The starting design is an antibody Fv set against translation initiation factor SUI1 from Piroplasmida. No binder here has been made or tested; structures and outcomes alike are computed.

Target: MPLEFDITGVTDPFSHSGGSEKGRNNCSSNFVHIRNQQRNGRKSVTTVQGLQDTLDLKKVVRALKKEFSCNGTVISHPEYGPIIQLQGDKRHDVVNFLERENLCSSDQIRLHGA

Starting design: VH: QVQLQESGPGLVKPSETLSLTCTVSGFTSSNFFVHWVRQAPGKGLEWLGVISRGGIAHYNTPFTSRLTISVDTSKNQFSLKLSSVTAADTAVYYCARLITPEGSHWGQGTLVTVSS VL: EIVLTQSPDFQSVTPKEKVTITCRASQSVGLNLHWYQQKPDQSPKLLIKHASLLLSGIPSRFSGSGSGTDFTLTINSLEAEDAATYYCQQSWSPSRTFGQGTKLEIK

Structure prediction before any mutation:
């Protein structure tokens, strides 16, 4: 599954937020990015990047798989850290889950478009 | 139910500091952000800034030199201070949770008039 | 800074008609565009989050669409209580912005 998904080659919104304003503004590094990436053919993968290091992401993925009845896993990325992958376009479902379960604040969410 | 209440003086003299407090109660999650938004009479909404409950703030760029947003987590009180005010700072000031799973939560708003 | 431009600024509408309000962002915000309603002398109320997610308790006549820079709020059959000012708001940037607002009145 990790080789079928390359977050570094498709989109990198950190370049947009990585140049955050200087001085008193410092919220930009704490975003949770939710993307949908096309796999081979008509299938897609939802990725969740940037959840806190203190979370047990294996338990989070287990709960997501159960609730959405889909395949899912956690991959390790050298630069972006652990990334949750889910089968299909689950972007809005993931937003609702993360907010409901208090796994991040709604203010931290960056939901990417097509 | 989440509730936000703004409080502070309704009248402030030019060049002085506008100071407001927002008390937040009834929340179901301890991980939230409080936004400050103002609305001049008959005008649109203007976003001022945001602060996490942990004290991490981000300010609207024109206000970075005059605006301070802070939090006292023991009381769940969020403060706004805007220095060197002019008549252009006359507005209804809101504290708000702009987006939550349940929607949005806003205080009732408090009118602050800057007048000699 | 991300500027949100709404159109139209003002619209007078007959009940039961379809209303379309647009919001254009100066740069892509992905799906991070939200719609608020504000009635006279009231605080704003979130209607739609993340472009198209309708909040619980909001009538199904409201819908949202769009991605990137172009977004639309639709009221399929206007009711009298929908007379209000509508704002779009983006959360892609750490610095949030609101659109200038669209005022709807009943003819």
């Amino acid at each position: 599954m990790p080789l079928e998904f390359d977050i570094t080659g498709v989109t990198d919104p950190f370049s947009h937020s990585g140049g955050s304003e200087k001085g008193r503004n410092n919220c930009s590094s704490n975003f949770v990015h939710i993307r949908n990436q096309q796999r081979n053919g008509r299938k897609s993968v939802t990725t969740v990047q940037g959840l806190q290091d203190t979370l047990d992401l294996k338990k989070v993925v287990r709960a997501l798989k159960k609730e959405f009845s889909c395949n899912g896993t956690v991959i390790s990325h050298p630069e972006y850290g652990p990334i949750i992958q889910l089968q299909g376009d689950k972007r809005h479902d993931v937003v609702n889950f993360l907010e409901r379960e208090n796994l991040c604040s709604s203010d931290q969410i960056r939901l990417h478009g097509a | 139910q989440v509730q936000l209440q703004e409080s502070g003086p309704g009248l402030v003299k030019p060049s002085e500091t506008l100071s407001l407090t927002c008390t937040v109660s009834g929340f179901t999650s301890s991980n939230f952000f409080v936004h400050w938004v103002r609305q001049a009479p008959g005008k649109g909404l203007e976003w001022l800034g945001v602060i996490s409950r942990g004290g991490i703030a981000h300010y609207n760029t024109p206000f970075t030199s005059r605006l301070t947003i802070s939090v006292d987590t023991s009381k769940n009180q969020f403060s706004l201070k805007l220095s060197s005010v002019t008549a252009a700072d006359t507005a209804v000031y809101y504290c708000a949770r702009l987006i939550t799973p349940e929607g949005s939560h806003w205080g009732q708003g408090t009118l602050v008039t800057v007048s000699s | 800074e991300i500027v949100l431009t709404q159109s139209p600024d003002f619209q007078s509408v007959t009940p039961k008609e379809k209303v379309t309000i647009t919001c254009r962002a100066s740069q892509s915000v992905g799906l991070n565009l939200h719609w608020y309603q504000q009635k006279p002398d009231q605080s704003p109320k979130l209607l739609i989050k993340h472009a198209s997610l309708l909040l619980s308790g909001i009538p199904s006549r409201f819908s949202g669409s769009g991605s990137g820079t172009d977004f639309t709020l639709t009221i399929n059959s206007l009711e009298a209580e929908d007379a209000a000012t509508y704002y779009c708001q983006q959360s892609w940037s750490p610095s949030r912005t609101f659109g200038q607002g669209t005022k709807l009145e009943i003819k």

The prefixes H: and L: mark the binder's heavy and light chains, and unprefixed residues belong to the target. Numbering is sequential along each chain.

The light chain sits against the target strand around Arg110 and Leu111, and reaches the helix carrying His92 and Glu99. The heavy chain covers Ser105 to Gln108 and a loop around Arg24. Each round edits the parent sequence, meaning the best design so far.

Round 1. L:Leu31, in CDR-L1, rests against Leu111, and their backbones share a hydrogen bond. Is the L:Leu31Asn variant worse at binding than the parent sequence?

Result: Yes, it is predicted to be far worse and is dropped. No reliable pose emerges. A small polar amide probably cannot replace leucine's hydrophobic fit against Leu111.

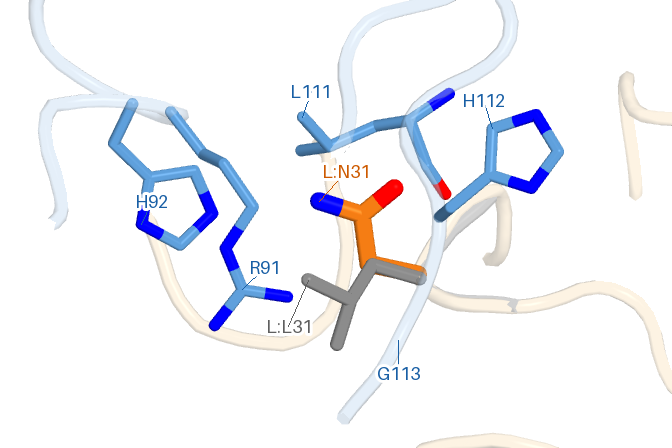
L:Leu31Asn laid onto the parent's pose near His92 and Leu111, with the old side chain gray, the new one orange and target residues blue. Throughout, dashed lines are the polar contacts of just the one model drawn; the description keeps to bonds found in a majority of the models.

Round 2. H:His35, in CDR-H1, hydrogen-bonds to Asp107. Does H:His35Asn compromise recognition of the target?

Result: Yes, modelled recognition suffers badly, so histidine stays. Asparagine makes no lasting contact, perhaps being too short to reach Asp107. The hydrogen bond from H:Tyr59 to Arg24 also disappears.

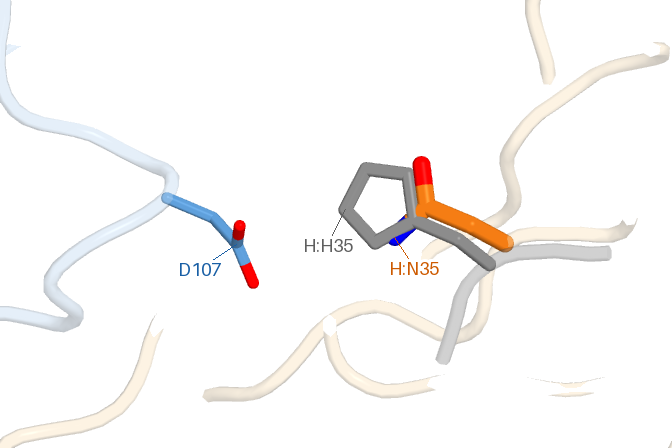
H:His35Asn beside target Asp107.

Round 3. L:Ser93, in CDR-L3, only grazes Arg110. How is binding affected by L:Ser93Asp?

Result: Predicted binding hardly moves, and the parent sequence stands. Aspartate also just brushes Arg110, forming no salt bridge despite its opposite charge. Elsewhere, H:Ile56 loses contact with Asn26.

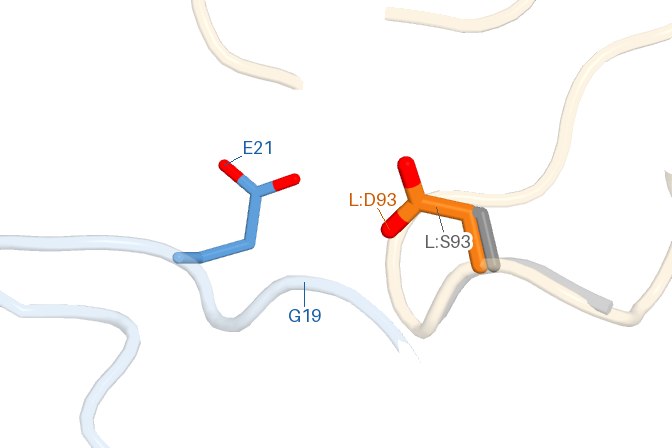
L:Ser93Asp with target Gly19 and Glu21.

Round 4. L:Asn32, in CDR-L1, nestles against Arg110 and Leu111 and hydrogen-bonds to the Leu111 backbone. Is L:Asn32Phe likely to gain or lose affinity?

Result: A large loss is predicted, and the edit is discarded. The binder cannot be placed with confidence. Phenylalanine's ring cannot supply the hydrogen bond and may also crowd the strand.

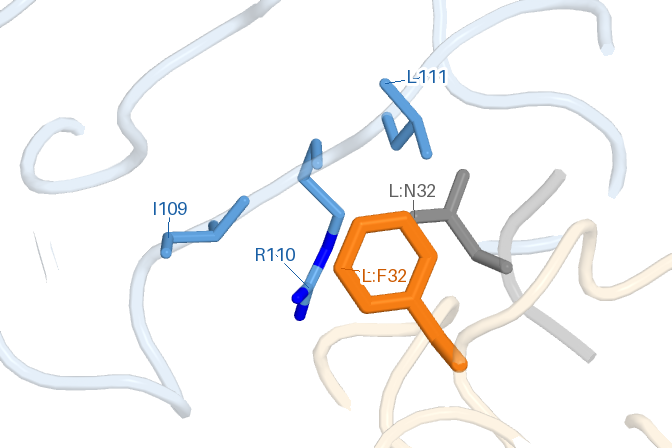
L:Asn32Phe beside target Ile109, Arg110 and Leu111.

Round 5. L:Leu31Ile swaps the leucine lying against Leu111 for its isomer. Would it strengthen the binder's grip?

Result: No, the computed grip is much weaker, with no dependable pose, so leucine remains. Hydrophobicity alone seems insufficient. Isoleucine branches closer to the backbone, which may spoil the packing or the backbone pairing with Leu111.

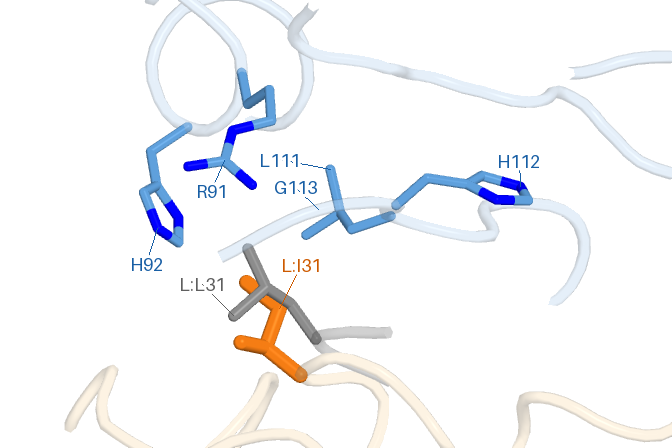
L:Leu31Ile near target His92, Leu111 and His112.

Round 6. In CDR-L1, L:Val29 skims Leu111, while L:Asn32 contacts Arg110 and bonds to the Leu111 backbone. Is the variant with L:Val29Ile and L:Asn32Ile worse at binding than the parent sequence?

Result: Yes, far worse in the prediction, and neither edit is kept. Its placement is uncertain. Losing the asparagine's hydrogen bond is a plausible cause, though the two edits cannot be separated.

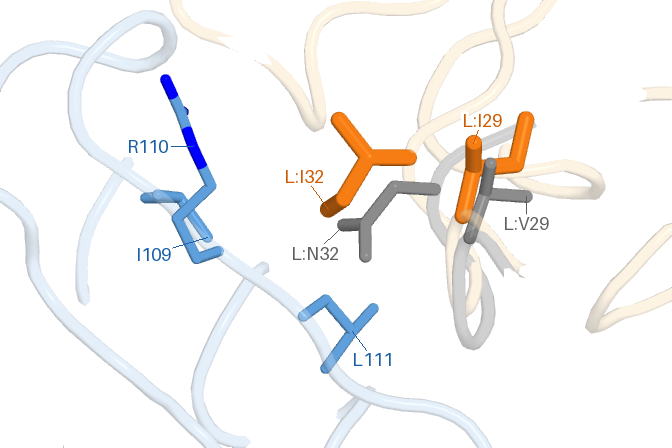
L:Val29Ile and L:Asn32Ile with target Ile109, Arg110 and Leu111.

Round 7. L:Trp92, in CDR-L3, lies against Pro13, Arg110 and His112 and has a backbone hydrogen bond to Arg110. Does L:Trp92Val compromise recognition?

Result: Yes, predicted recognition falls sharply, and tryptophan stays. Valine keeps the backbone bond but loses the packing, presumably because it covers so much less surface. A new contact between L:Leu53 and Val95 does not make up for it.

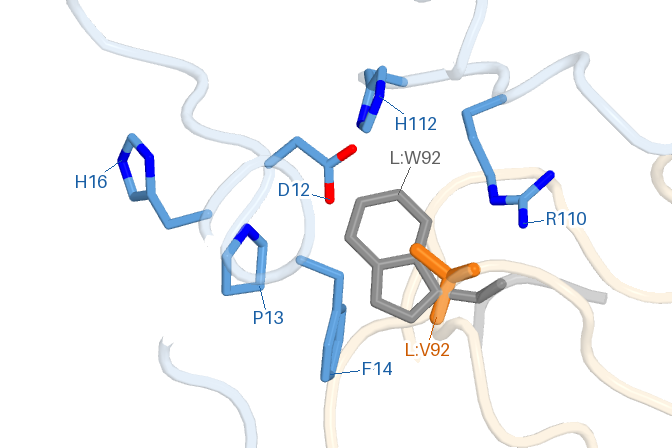
L:Trp92Val among target Pro13, Phe14, Arg110 and His112.

Round 8. L:His50, in CDR-L2, touches Leu111 and makes a backbone hydrogen bond to His92, while L:Trp92 covers Pro13, Arg110 and His112. How is binding affected by L:His50Tyr with L:Trp92Leu?

Result: Computed binding is about the same, and the pair is not adopted. Tyrosine retains histidine's contacts, adds Val95 and Ile109, and hydrogen-bonds to the Ser106 backbone. Leucine keeps only the backbone bond to Arg110. A gain at one site may offset a loss at the other.

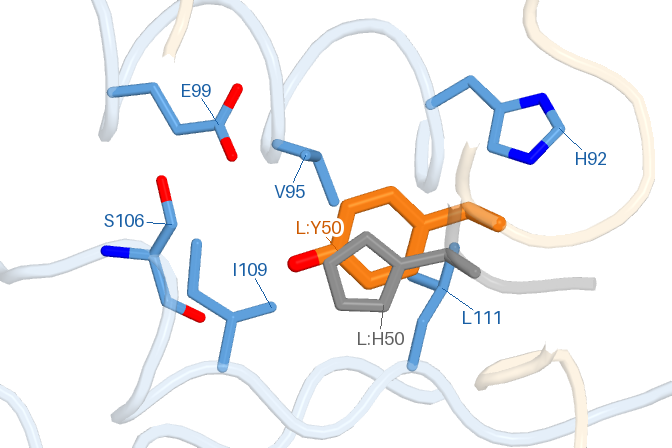
L:His50Tyr among target Val95, Ser106, Ile109 and Leu111.

Round 9. H:Ile56, in CDR-H2, leans on Asn26. Is H:Ile56Asn likely to gain or lose affinity?

Result: It is predicted to gain, and it joins the parent sequence. Asparagine only brushes Ser28, and H:Tyr59 stops packing against Asn25, so the contacts do not explain the improvement. A polar side chain may simply suit this polar stretch better.

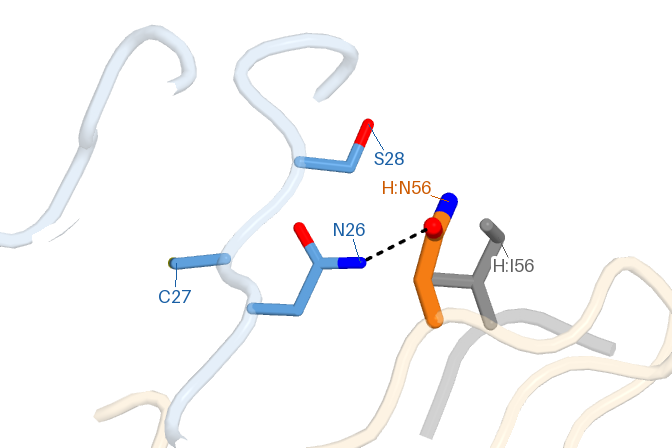
H:Ile56Asn beside target Asn26, Cys27 and Ser28.

Round 10. In CDR-L3, L:Ser93 grazes Arg110. L:Arg96 forms a salt bridge with Asp107 and bonds to its backbone, but sits near the similarly charged Arg110. Would L:Ser93Pro with L:Arg96Asn strengthen the grip?

Result: No, the modelled grip weakens greatly, and both edits are dropped. Proline meets Pro13, Phe31 and Arg110, while asparagine lets go of Asp107. The pose shifts: H:Arg97 and H:Phe33 gain bonds to Asp107, but H:His35 loses its own and H:Ile99 leaves Ser106. This rearrangement may be the cost, though neither edit can be blamed alone.

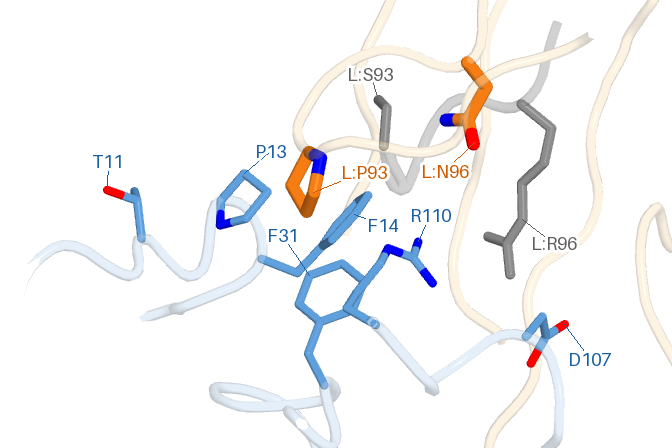
L:Ser93Pro and L:Arg96Asn with target Pro13, Phe31, Asp107 and Arg110.

Round 11. L:Arg96His replaces only the arginine that holds Asp107 and neighbours Arg110. Is this variant worse at binding than the parent sequence?

Result: No, it is predicted to be equivalent, and arginine is retained. Histidine makes no stable target contact. Relief from repulsion by Arg110 may balance the lost salt bridge, which suggests that losing this bridge does not by itself explain round 10.

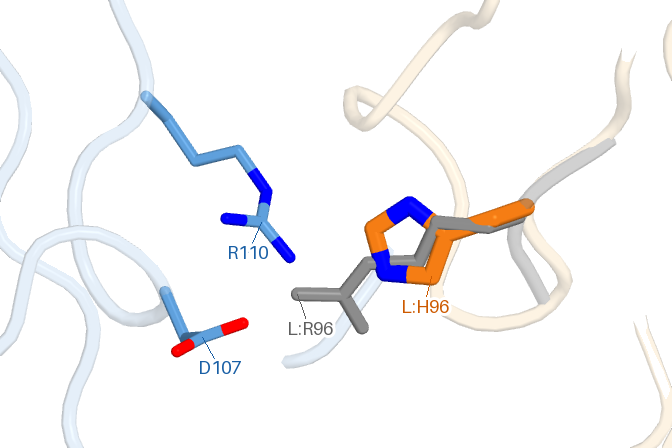
L:Arg96His with target Asp107 and Arg110.

Round 12. H:Phe33, in CDR-H1, sits against Ser105, Asp107 and Gln108, and H:Pro101, in CDR-H3, meets Glu99. Do H:Phe33Tyr and H:Pro101Val together compromise recognition?

Result: No, predicted recognition improves, and both are carried forward. Each new residue keeps the same partners, while L:His50 gains contact with Val95. Tyrosine's hydroxyl may suit its polar surroundings, or valine may let the loop settle differently, but the credit cannot be divided.

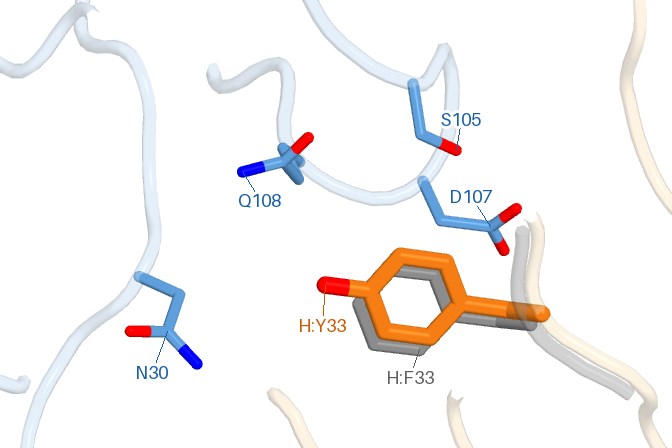
H:Phe33Tyr beside target Ser105, Asp107 and Gln108.

Round 13. L:Asn32 still touches Arg110 and Leu111 and bonds to the latter's backbone. How is binding affected by L:Asn32Leu?

Result: Very negatively in the prediction, so the edit is rejected. No convincing pose appears. Leucine is close to asparagine in shape, which points to the missing polar amide as a likely cause.

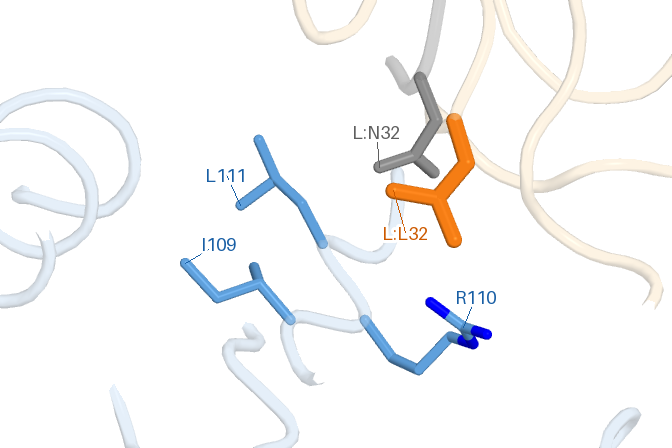
L:Asn32Leu beside target Ile109, Arg110 and Leu111.

Round 14. L:Asn32Val puts a smaller hydrophobic residue at that same contact with Arg110 and Leu111. Is it likely to gain or lose affinity?

Result: It is expected to lose affinity, and asparagine stays. Valine touches both residues but lacks the hydrogen bond. L:Trp92 loses Pro13, while H:Tyr59 regains its packing with Asn25. Compactness may explain why the loss is milder than with leucine or phenylalanine.

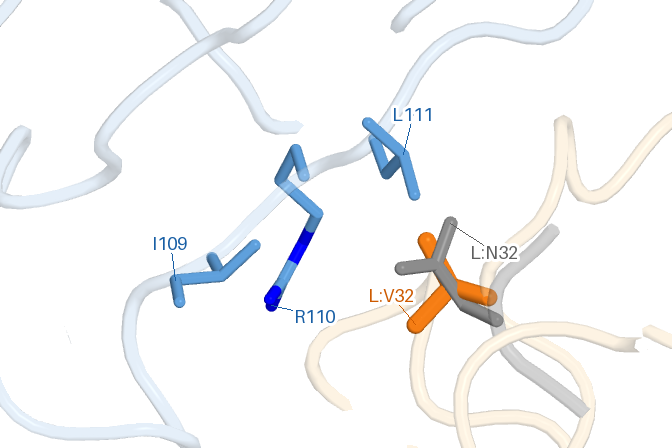
L:Asn32Val beside target Ile109, Arg110 and Leu111.

Round 15. L:His50 now touches Val95 and Leu111, alongside its backbone bond to His92. Would L:His50Trp strengthen the grip?

Result: Yes, it strengthens predicted binding and enters the parent sequence. Tryptophan keeps those contacts, reaches Ile109 and hydrogen-bonds to Glu99. Its broad ring with an NH donor plausibly suits a hydrophobic patch edged by an acid. Elsewhere, H:Tyr59 settles against Asn25, while L:Trp92 and L:Ser93 lose contact with Phe14.

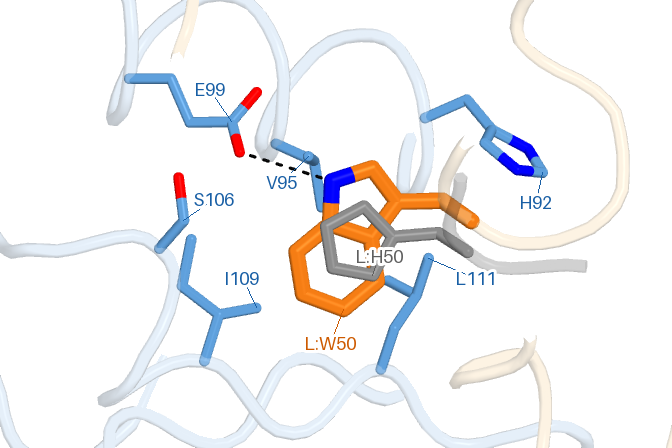
L:His50Trp among target His92, Val95, Glu99, Ile109 and Leu111.

Round 16. H:Ser52, in CDR-H2, has no persistent contact with the target. Is the H:Ser52Lys variant worse at binding than the parent sequence?

Result: No, it is computed to be about equal, and serine stays. Lysine finds no steady partner either, which probably explains the indifference, although L:Trp92 regains Phe14.

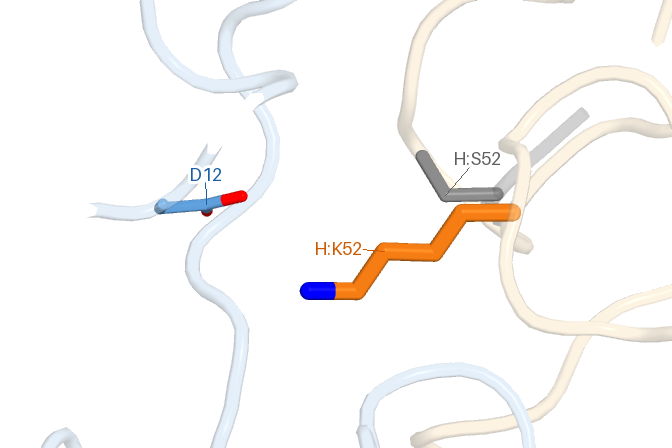
H:Ser52Lys with target Asp12.

The best design is the one from round 15, carrying H:Phe33Tyr, H:Ile56Asn, H:Pro101Val and L:His50Trp. It is predicted to bind far better than the starting design, and its interface is modelled with confidence.

Final design: VH: QVQLQESGPGLVKPSETLSLTCTVSGFTSSNFYVHWVRQAPGKGLEWLGVISRGGNAHYNTPFTSRLTISVDTSKNQFSLKLSSVTAADTAVYYCARLITVEGSHWGQGTLVTVSS VL: EIVLTQSPDFQSVTPKEKVTITCRASQSVGLNLHWYQQKPDQSPKLLIKWASLLLSGIPSRFSGSGSGTDFTLTINSLEAEDAATYYCQQSWSPSRTFGQGTKLEIK

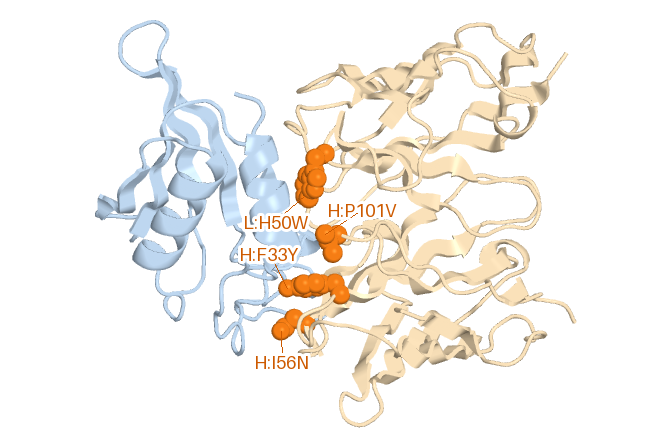
The whole final complex, with the target pale blue, the binder pale orange and the side chains that differ from the start as orange spheres.

What does this target want from a binder? Above all, the predictions favor a close match to the strand at Arg110 and Leu111. That means leucine's shape at L:31, asparagine's hydrogen-bonding amide at L:32 and a broad aromatic ring at L:92. At L:50 they favor tryptophan, which spans Val95, Ile109 and Leu111 while bonding to Glu99.

On the heavy chain, they favor histidine at H:35 to reach Asp107, asparagine over isoleucine at H:56, and H:Tyr33 with H:Val101 as a pair. H:Tyr59 at Arg24 and the salt bridge from L:Lys49 to Glu99 also belong to the modelled interface, though no edit tests them.

The predictions argue against hydrophobic replacements at L:32, even the conservative isoleucine at L:31, shrinking H:His35 or L:Trp92 in isolation, and combining L:Ser93Pro with L:Arg96Asn. Adding charge where it finds no firm partner, as at L:93 or H:52, brings no predicted benefit.